# Mutating a helical minibinder against a DUF3558 domain

The target is a DUF3558 domain-containing protein from Pseudonocardiaceae. All structures and binding effects described here come from computation, not measurement.

Target sequence: MITRILVPLAALSLLAGCSGSDQPPAASPAPPPPPASNDVKVATDPCSLLTDDEVSAHVGAKVSGAPDDLPTVGRGCRWEAPDGASYVSVILNTPAFPDVGTSAKRAVDVGAKKGSVLADDGRYCLIYVNGGTPWLQFGSQSADTGKPVDKTYECDRSMPLVRRVVANLKW

Starting binder, 82 residues: MSLRARRRRYLNRLQHLRQQRGAVLDLVQRHIENGEYENARALATFPAIWAQIEQRRERAMRDLREVERRLAAGDDDDDDDD

Structure prediction before any mutation:
Amino acid sequence: MITRILVPLAALSLLAGCSGSDQPPAASPAPPPPPASNDVKVATDPCSLLTDDEVSAHVGAKVSGAPDDLPTVGRGCRWEAPDGASYVSVILNTPAFPDVGTSAKRAVDVGAKKGSVLADDGRYCLIYVNGGTPWLQFGSQSADTGKPVDKTYECDRSMPLVRRVVANLKW
Amino acid sequence: MSLRARRRRYLNRLQHLRQQRGAVLDLVQRHIENGEYENARALATFPAIWAQIEQRRERAMRDLREVERRLAAGDDDDDDDD
């Protein structure tokens, strides 16, 4: 007389606790306590990335850098004419760099990095440079003097400054 | 600097922020036209760009209203008057 008794081992406890599914993060891993991917974000004053003299030469007027920080976005510096008609802006943004893709107006080499030109005309330039976190936003505008716009577009004219900023960031 | 020079500064900062917003929206549109919908959505919803533009716009607007209030009150715009 043979009786097969299957013992149902109820391994009911798959209290896996920590694989794959994000549990309520009450005790979970907010793993990265340390400051961001590099020290550049924490230590860098954007106003130190260009001198007043080189920006003054670019804008054609004596200008001084002024801090332009946003607590949740990043640190910035603005060199501008008293009425703001001409300026250079350097912003180090802390949220992760947006992927601007190949549809940017054009890509440019800015030293060790590539820049994405978002706007470029005779007087206005806007360039994003991916450094990770932070990432660089460079903006510049020349004054409207009423004279014809030069053959040189503002981003081309600004490229020495952009490359200087990237070099001083040690990217 | 004079109050009028400061007023022009804040107006020009607001114009720059409009230009920046326009440039980013043009890029979103180019992504859509090229069928790059994930890039368009990521850029259109990227809080750091839009928060930066809005917070700077709000700051410039507050500063502009203050300067205009002082000019309307007859406060001295005299850095230029002499």
């Amino acid at each position: 007389m043979i009786t097969r008794i299957l013992v149902p081992l109820a391994a009911l406890s798959l209290l896996a606790g920590c694989s794959g599914s994000d549990q309520p993060p009450a005790a979970s891993p907010a793993p990265p306590p340390p400051p961001a991917s590099n020290d550049v974000k924490v230590a860098t004053d954007p106003c130190s990335l260009l001198t007043d003299d080189e920006v003054s030469a670019h804008v054609g007027a004596k200008v001084s850098g002024a801090p332009d920080d946003l607590p949740t976005v990043g640190r910035g510096c603005r060199w501008e004419a008293p009425d703001g008609a001409s300026y250079v802006s350097v912003i180090l943004n802390t949220p992760a760099f947006p992927d601007v893709g190949t549809s940017a107006k054009r890509a440019v080499d800015v030293g060790a990095k590539k820049g994405s030109v978002l706007a470029d005309d005779g007087r206005y330039c806007l360039i994003y440079v991916n450094g990770g976190t932070p990432w660089l936003q460079f903006g510049s505008q020349s004054a409207d003097t009423g004279k014809p716009v030069d053959k040189t577009y503002e981003c081309d004219r600004s490229m020495p400054l952009v490359r200087r900023v990237v070099a001083n960031l040690k990217w | 600097m004079s109050l009028r020079a400061r007023r022009r500064r804040y107006l020009n900062r607001l114009q720059h922020l409009r230009q920046q917003r326009g440039a980013v929206l043009d890029l979103v549109q180019r992504h859509i036209e090229n069928g790059e919908y994930e890039n368009a959505r990521a850029l259109a919803t990227f809080p750091a760009i839009w928060a930066q533009i809005e917070q700077r716009r709000e700051r410039a607007m507050r500063d502009l209203r203050e300067v205009e209030r002082r000019l309307a009150a007859g406060d001295d715009d005299d850095d230029d008057d002499d």

The binder meets the target mainly through its first and third helices. Helix 1 begins beside target Glu80, Pro82 and Asp83, crosses Tyr87 and Tyr124, and ends near Ser103. Binder Phe46, in a loop, rests against target Ala96, Phe97, Pro98 and Trp135. Helix 3 runs from target Pro95 past Leu70 to Asp68, which forms salt bridges with binder Arg56 and Arg59.

Each mutant is built on and compared with the reference, the best design up to that point.

## 1. M1V+R56E

The M1V+R56E mutant's engagement with the target likely fades sharply. In the reference, binder Met1 touches target Pro82, while binder Arg56 pairs with target Asp68 and lies against Leu70 and Ile91. The mutant cannot be placed reliably on the target. Glutamate at 56 would face a like charge, which makes repulsion a plausible cause, although M1V is not tested separately.

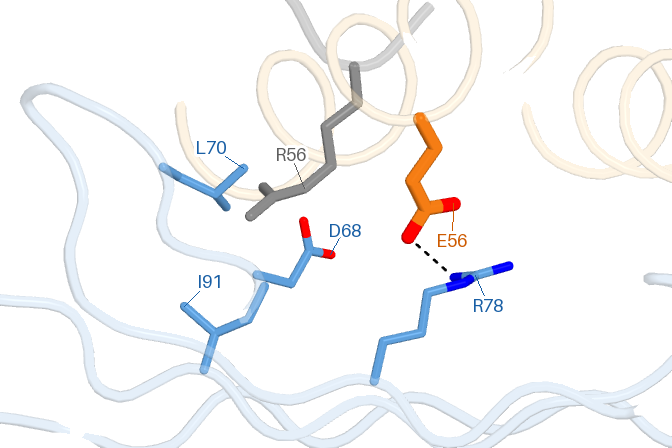
R56E beside target Asp68, Leu70, Arg78 and Ile91, with the old side chain in gray, the new one in orange and target residues in blue. Only one of the repeated predictions is pictured each time, with dashes for its possible hydrogen bonds; the text counts only contacts that most of the models share.

## 2. R9K+F46Y

Following R9K+F46Y, predicted binding is enhanced. Binder Lys9 keeps a positive charge against target Glu80 and Asp83, though the backbone hydrogen bonds of Arg9 are absent from this pose. Binder Tyr46 gives up target Phe97 and Trp135, sits against Pro95 and Pro98, and hydrogen-bonds to the Ala96 backbone. Binder His31 also gains contact with target Val100 and Ser103.

A ring with a polar tip may suit this loop, which offers both proline surfaces and accessible backbone. The credit cannot be divided, and both mutations enter the reference.

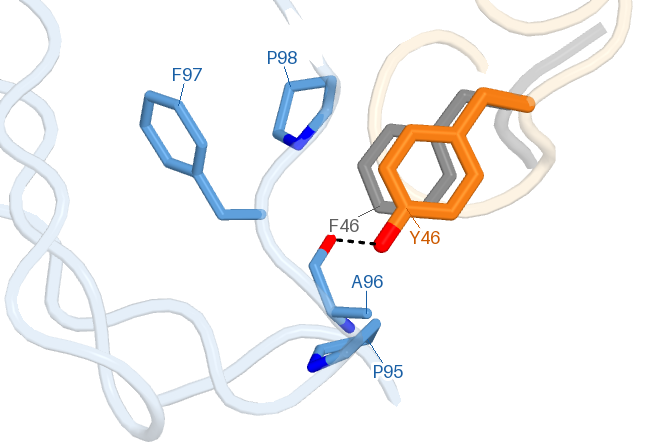
F46Y with target Pro95, Ala96, Phe97 and Pro98, the old binder laid onto the new pose.

## 3. N12T+L25I+Q29I+R56H

Consider N12T+L25I+Q29I+R56H. Relative to the reference, predicted affinity is greatly lowered. In helix 1, Thr12 still touches target Gly84 but lacks the hydrogen bond Asn12 makes to the Asp83 backbone. In helix 3, His56 hydrogen-bonds to target Asp68 without forming a salt bridge. Binder positions 25 and 29 make no lasting contact in either form. Polar contacts change at both ends of the interface, so no single loss can be blamed.

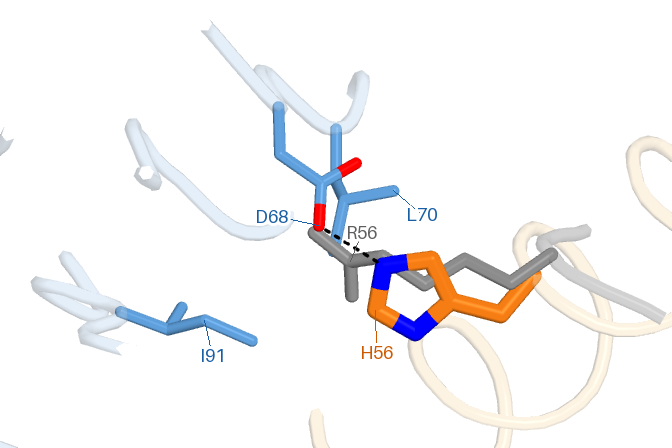
R56H with target Asp68, Leu70 and Ile91.

## 4. R13I+V28L

The model suggests that R13I+V28L leaves affinity lower than before. Binder Arg13 forms a salt bridge with target Glu80, despite the like charge of nearby Arg78, whereas Ile13 hardly reaches either. Binder Met1 and Lys9 also lose contacts with target Pro82 and Asp83, respectively. Binder position 28 stays off the interface, so the likelier explanation is that a short hydrocarbon side chain serves this charged patch poorly.

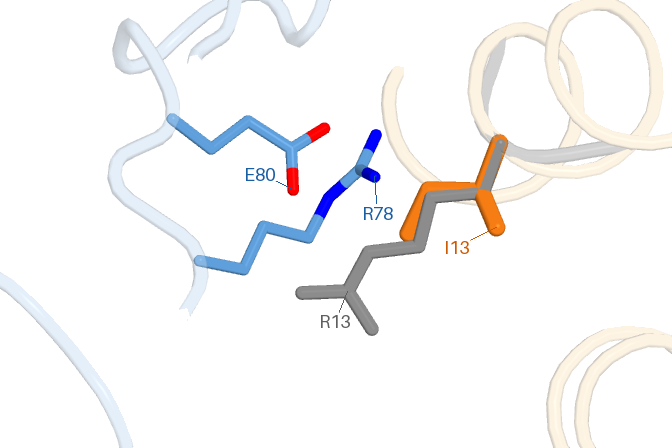
R13I with target Arg78 and Glu80.

## 5. M1F+R8F+L25K+Q29E

With M1F+R8F+L25K+Q29E in place, computed binding falls. Binder Phe1 rests on target Pro82 as methionine does, and Phe8 only grazes target Asp83, as arginine does. Binder positions 25 and 29 remain out of contact. Further along, binder His16 loses target Ala85 and Gln141, but the contacts of the mutated residues themselves do not explain the decline.

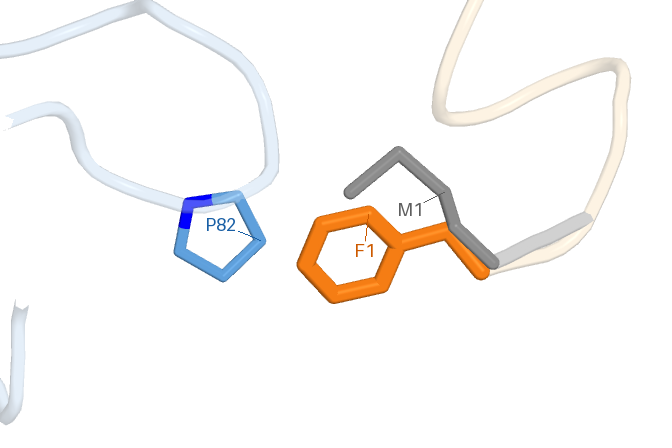
M1F with target Pro82.

## 6. H16W+Q29R+E36Q+Y46W

The H16W+Q29R+E36Q+Y46W mutant's engagement with the target likely weakens a great deal. Binder Trp16 keeps target Tyr87 and Gln141 but loses histidine's hydrogen bond to Arg78 and its contact with Ala85. Binder Trp46 reaches target Trp135 and keeps Pro98, but gives up Pro95 and the Ala96 backbone bond. Binder Gln36 preserves the bonds to target Thr102 and Ser103, and Arg29 has no steady partner. Each tryptophan adds bulk while dropping a hydrogen bond, and either exchange could be costly.

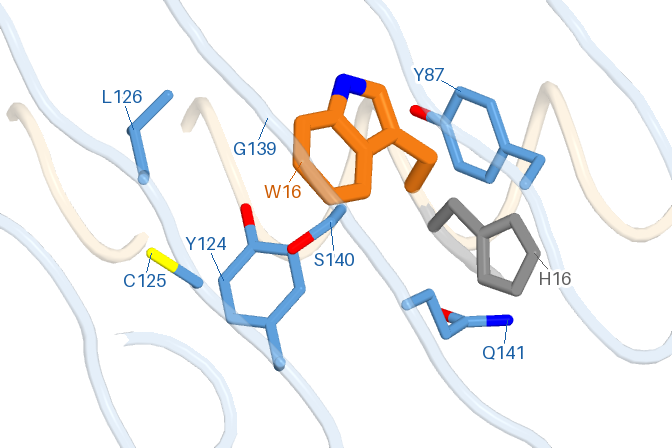
H16W among target residues including Tyr87, Tyr124, Leu126 and Gln141.

## 7. R8H+R59K

Following R8H+R59K, modelled binding is reduced. Binder position 8 is marginal to target Asp83 before and after. The clearer change is in helix 3, where Arg59 forms a salt bridge with target Asp68 and Lys59 finds no stable partner. The charge is conserved, so arginine's reach and broad guanidinium group may be what matters here.

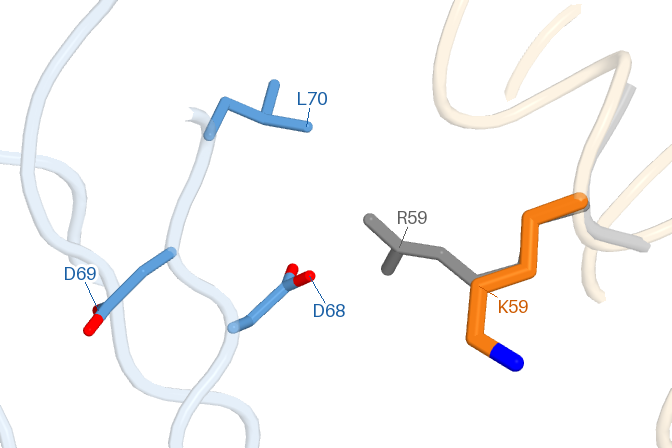
R59K with target Asp68, Asp69 and Leu70.

## 8. A23L+V28L+N39Y+T45N

Consider A23L+V28L+N39Y+T45N. Its predicted affinity is far below that of the reference. Binder Leu23 presses against target Leu118, Ala119 and Leu126, which alanine only brushes, and binder Tyr39 similarly closes on target Asp99 and Gly101. Binder positions 28 and 45 have no persistent contact.

Meanwhile, binder Arg13, Gln19 and Leu27 lose packing against target Glu80, Tyr124 and Val100, respectively. The added bulk may prop helix 1 away from its seat, with local gains costing contact along its length.

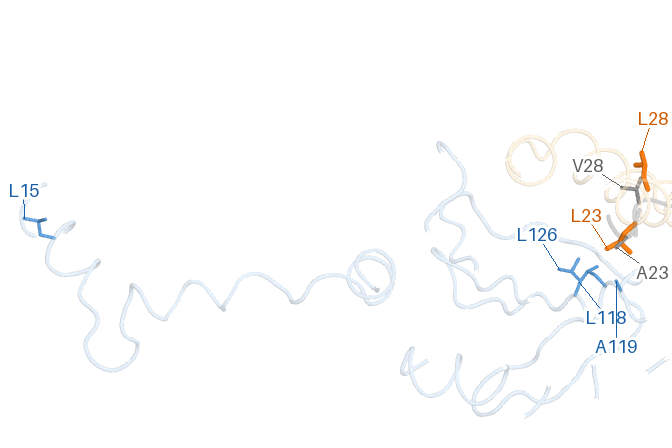
A23L and V28L with target Leu15, Leu118, Ala119 and Leu126.

## 9. Q20I+A23I+L27Y+R30K

The model suggests that Q20I+A23I+L27Y+R30K leaves affinity much lower than before. Binder Ile20 settles on target Tyr124, and Ile23 meets Asp121 and Tyr124 rather than Leu118 and Leu126. Binder Tyr27 keeps target Leu118 but exchanges Val100 and Ser103 for Lys105 and Ala119. Binder Lys30 lacks arginine's bond to the target Ser103 backbone. As in mutant 8, a larger residue at 23 accompanies lost packing elsewhere on helix 1, which suggests crowding without isolating it.

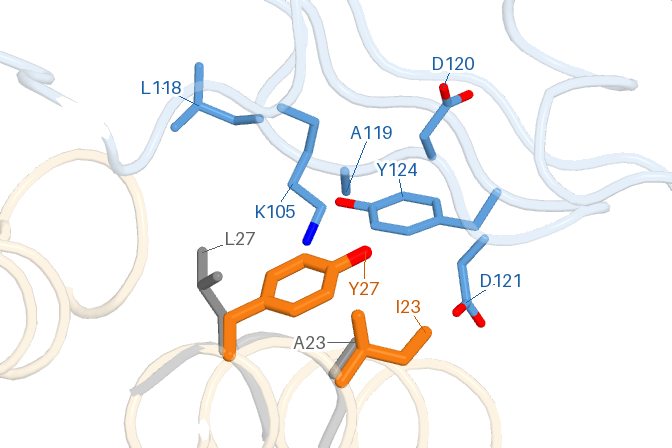
L27Y and A23I with target residues including Lys105, Leu118, Ala119, Asp121 and Tyr124, the old binder laid onto the new pose.

## 10. L25I+P47G

With L25I+P47G in place, predicted binding drops. Neither binder position holds a contact with the target, before or after. However, binder Tyr46 loses its bond to the target Ala96 backbone, and binder Glu36 loses its bond to target Thr102. The effect may be indirect: replacing rigid proline with flexible glycine at the start of helix 3 could loosen the neighbouring loop.

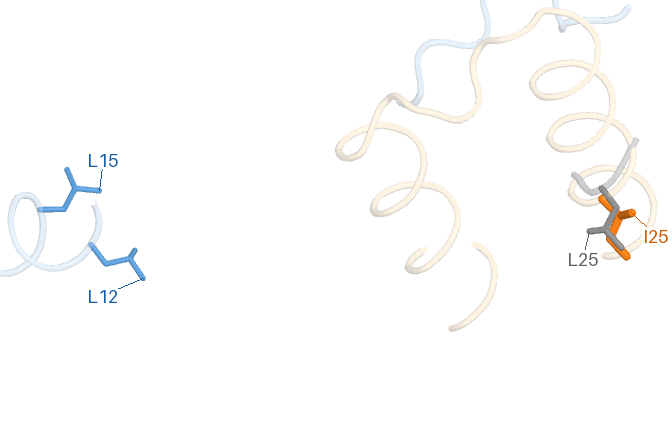
L25I with target Leu12 and Leu15.

## 11. A5L+Q19R+N39Q+A51G

The A5L+Q19R+N39Q+A51G mutant's engagement with the target likely intensifies. Binder Leu5 reaches target Pro82 and Asp83, where alanine has no steady contact. Binder Arg19 stays on target Tyr124 but loses glutamine's bond to Gln141. Binder Gln39, one methylene longer than asparagine, now rests against target Asp99, while position 51 remains out of contact. Binder Gln20 also gains a backbone hydrogen bond to target Tyr124.

Extra reach at 5 and 39 is a plausible source of the gain, though neither is isolated. All four mutations are carried into the new reference.

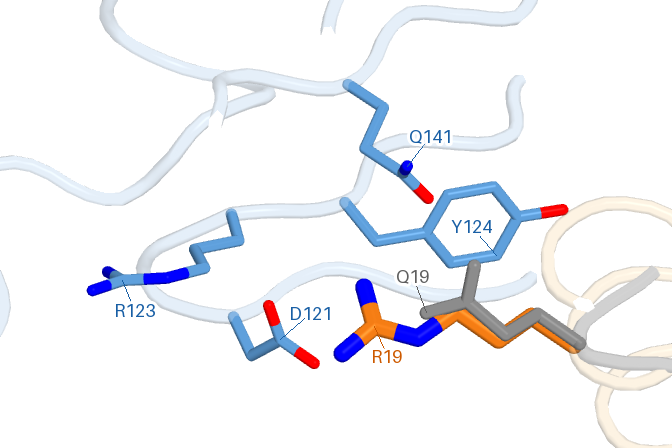
Q19R with target Asp121, Arg123, Tyr124 and Gln141.

## 12. H31M+Y46H+R56S+A60D

Following H31M+Y46H+R56S+A60D, predicted binding is essentially unaltered, and the reference stays. Binder His46 keeps target Pro98 and the Ala96 backbone bond, consistent with a polar ring suiting that loop. Binder Met31 retains target Val100 but loses the bonds to Asp99 and Ser103. Binder Ser56 loses target Asp68 and scarcely meets Leu70, and Asp60 makes no lasting contact.

New contacts, including binder Leu43 with target Pro98 and binder Ala48 with target Asn93, may compensate. The Arg56 salt bridge thus appears dispensable in this combination, so its loss alone may not explain mutant 3.

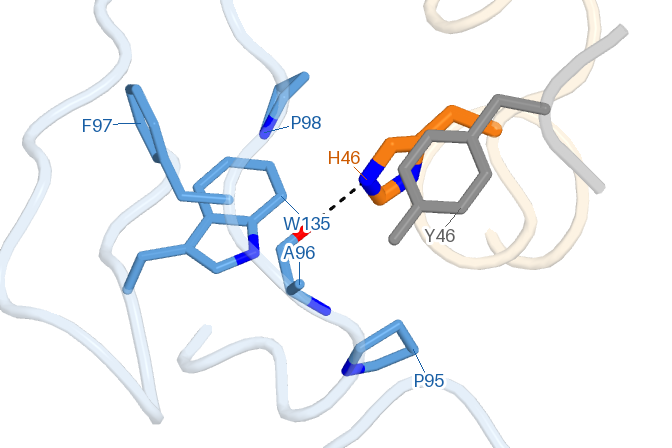
Y46H with target Pro95, Ala96, Phe97, Pro98 and Trp135.

## 13. K9L+R56E

Consider K9L+R56E. Predicted affinity is drastically lowered, and no dependable binding pose emerges. Leucine removes the charge that binder Lys9 holds beside target Glu80 and Asp83, while glutamate at binder 56 again replaces the partner of target Asp68. Given that Ser56 is tolerated in mutant 12, introducing an acid may do more harm than removing the arginine. K9L could also contribute.

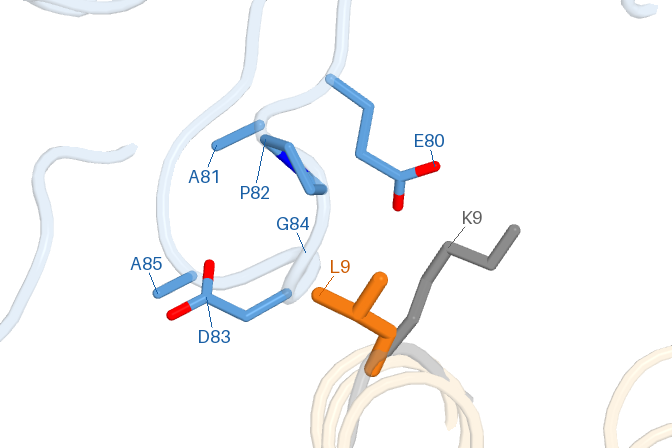
K9L with target Glu80 through Ala85, the mutant laid onto the earlier design's pose.

## 14. K9R+Q20Y+H31A+E36D

The model suggests that K9R+Q20Y+H31A+E36D leaves affinity about where it was, so the reference is kept. Binder Arg9 reproduces lysine's contacts with target Glu80 and Asp83. Binder Tyr20 trades a backbone bond to target Tyr124 for packing on Leu126, Tyr128 and Gln137, hydrogen-bonding to the latter two. Binder Ala31 retains only a backbone bond to target Ser103, and the shorter Asp36 loses glutamate's bonds to Thr102 and Ser103. Binder Gln39 picks up bonds to target Asp99 and Ser103, so gains and losses may cancel.

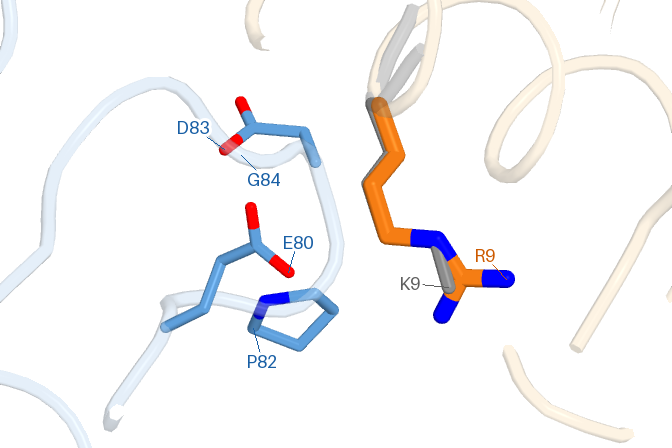
K9R with target Glu80, Pro82, Asp83 and Gly84.

## 15. R30Q+A48F+Q52E+R59Y

With R30Q+A48F+Q52E+R59Y in place, modelled binding falls. The pose shifts, and binder Phe48 sits among target Val73, Asn93, Tyr128 and Trp135 instead of beside Pro95. Binder Glu52 keeps target Val73 and Gln137 but loses the bond to Asn93. Binder Gln30 lets go of target Ser103, and Tyr59 exchanges the Asp68 salt bridge for contact with Leu70. The new aromatic packing apparently fails to offset the lost polar contacts.

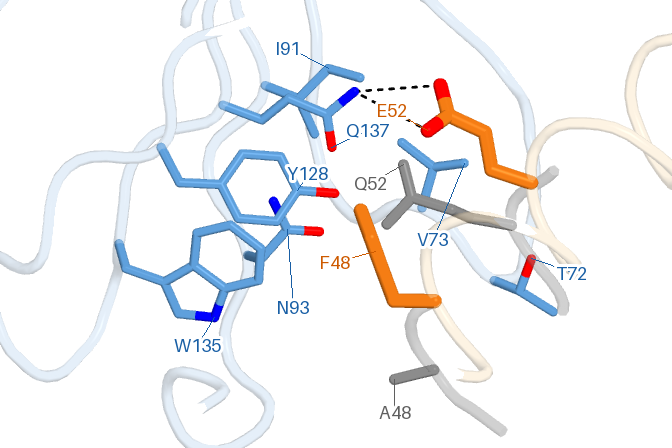
Q52E and A48F with target residues including Val73, Asn93, Tyr128, Trp135 and Gln137.

## 16. L5M+K9E+L27P+A48I

The L5M+K9E+L27P+A48I mutant's engagement with the target likely fades steeply, with no credible pose to inspect. Binder Glu9 would put a negative charge beside target Glu80 and Asp83. Proline at binder 27 could distort helix 1 where leucine meets target Val100, Ser103 and Leu118. Either is a reasonable suspect, while the effects of binder Met5 near target Pro82 and binder Ile48 near target Pro95 remain unknown.

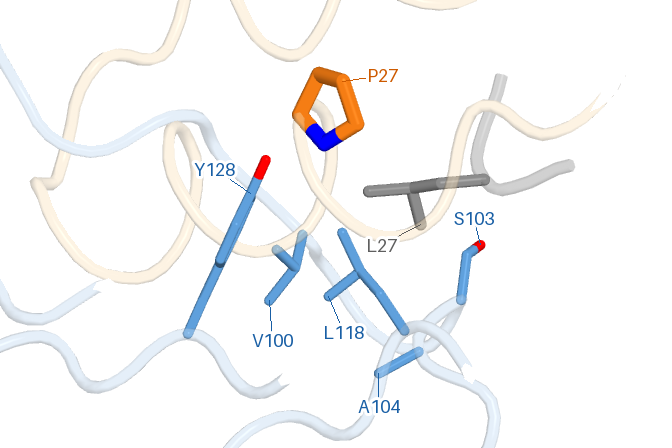
L27P with target Val100, Ser103, Ala104, Leu118 and Tyr128, the mutant laid onto the earlier design's pose.

## The final design

Mutant 11 is the best design overall, carrying A5L+R9K+Q19R+N39Q+F46Y+A51G relative to the start. It is predicted to bind far better than the starting design, with a confidently modelled interface.

Final sequence: MSLRLRRRKYLNRLQHLRRQRGAVLDLVQRHIENGEYEQARALATYPAIWGQIEQRRERAMRDLREVERRLAAGDDDDDDDD

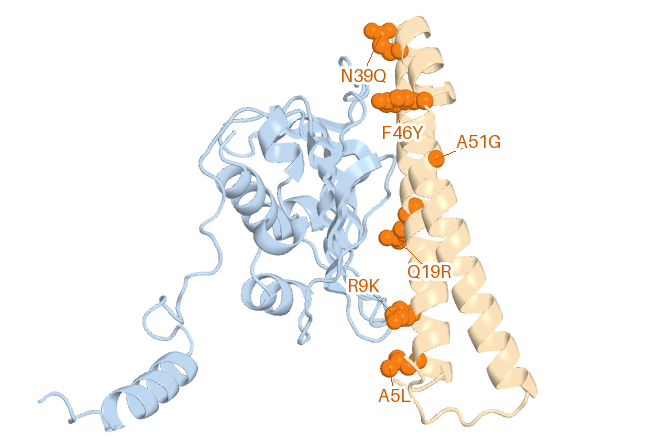
The whole final complex, with the target in pale blue, the binder in pale orange and side chains that differ from the start as orange spheres.

## What this target wants from a binder

Every mutant combines changes, so these preferences are inferred. The predictions favor positive charge facing the target's acidic patches: lysine or arginine at binder 9 and arginine at 13 near target Glu80 and Asp83, and arginine at binder 59 for target Asp68. Binder Arg56 also pairs with Asp68, although serine is tolerated there in one combination.

Along helix 1, the favored design places Leu5 on target Pro82, Asn12 at the Asp83 backbone, His16 on Tyr87 and Arg19 on Tyr124. A small residue at binder 23 and leucine at 27 suit the surface around target Leu118, with binder Arg30 bonding to target Ser103. Binder positions 20, 31 and 36 appear more flexible in what they accept.

For the target loop from Pro95 to Pro98, the predictions favor a ring at binder 46 that can bond to the Ala96 backbone, either tyrosine or histidine. In helix 3, they favor retaining Pro47, a small residue at 48, and Gln52 bonding to target Asn93 and Gln137.

The changes to avoid, on these predictions, are acids at binder 9 or 56, hydrocarbon side chains at 9 or 13, extra bulk at 23, tryptophans at 16 and 46, and proline within helix 1. Added packing is not enough when it comes with a displaced helix or lost polar contacts.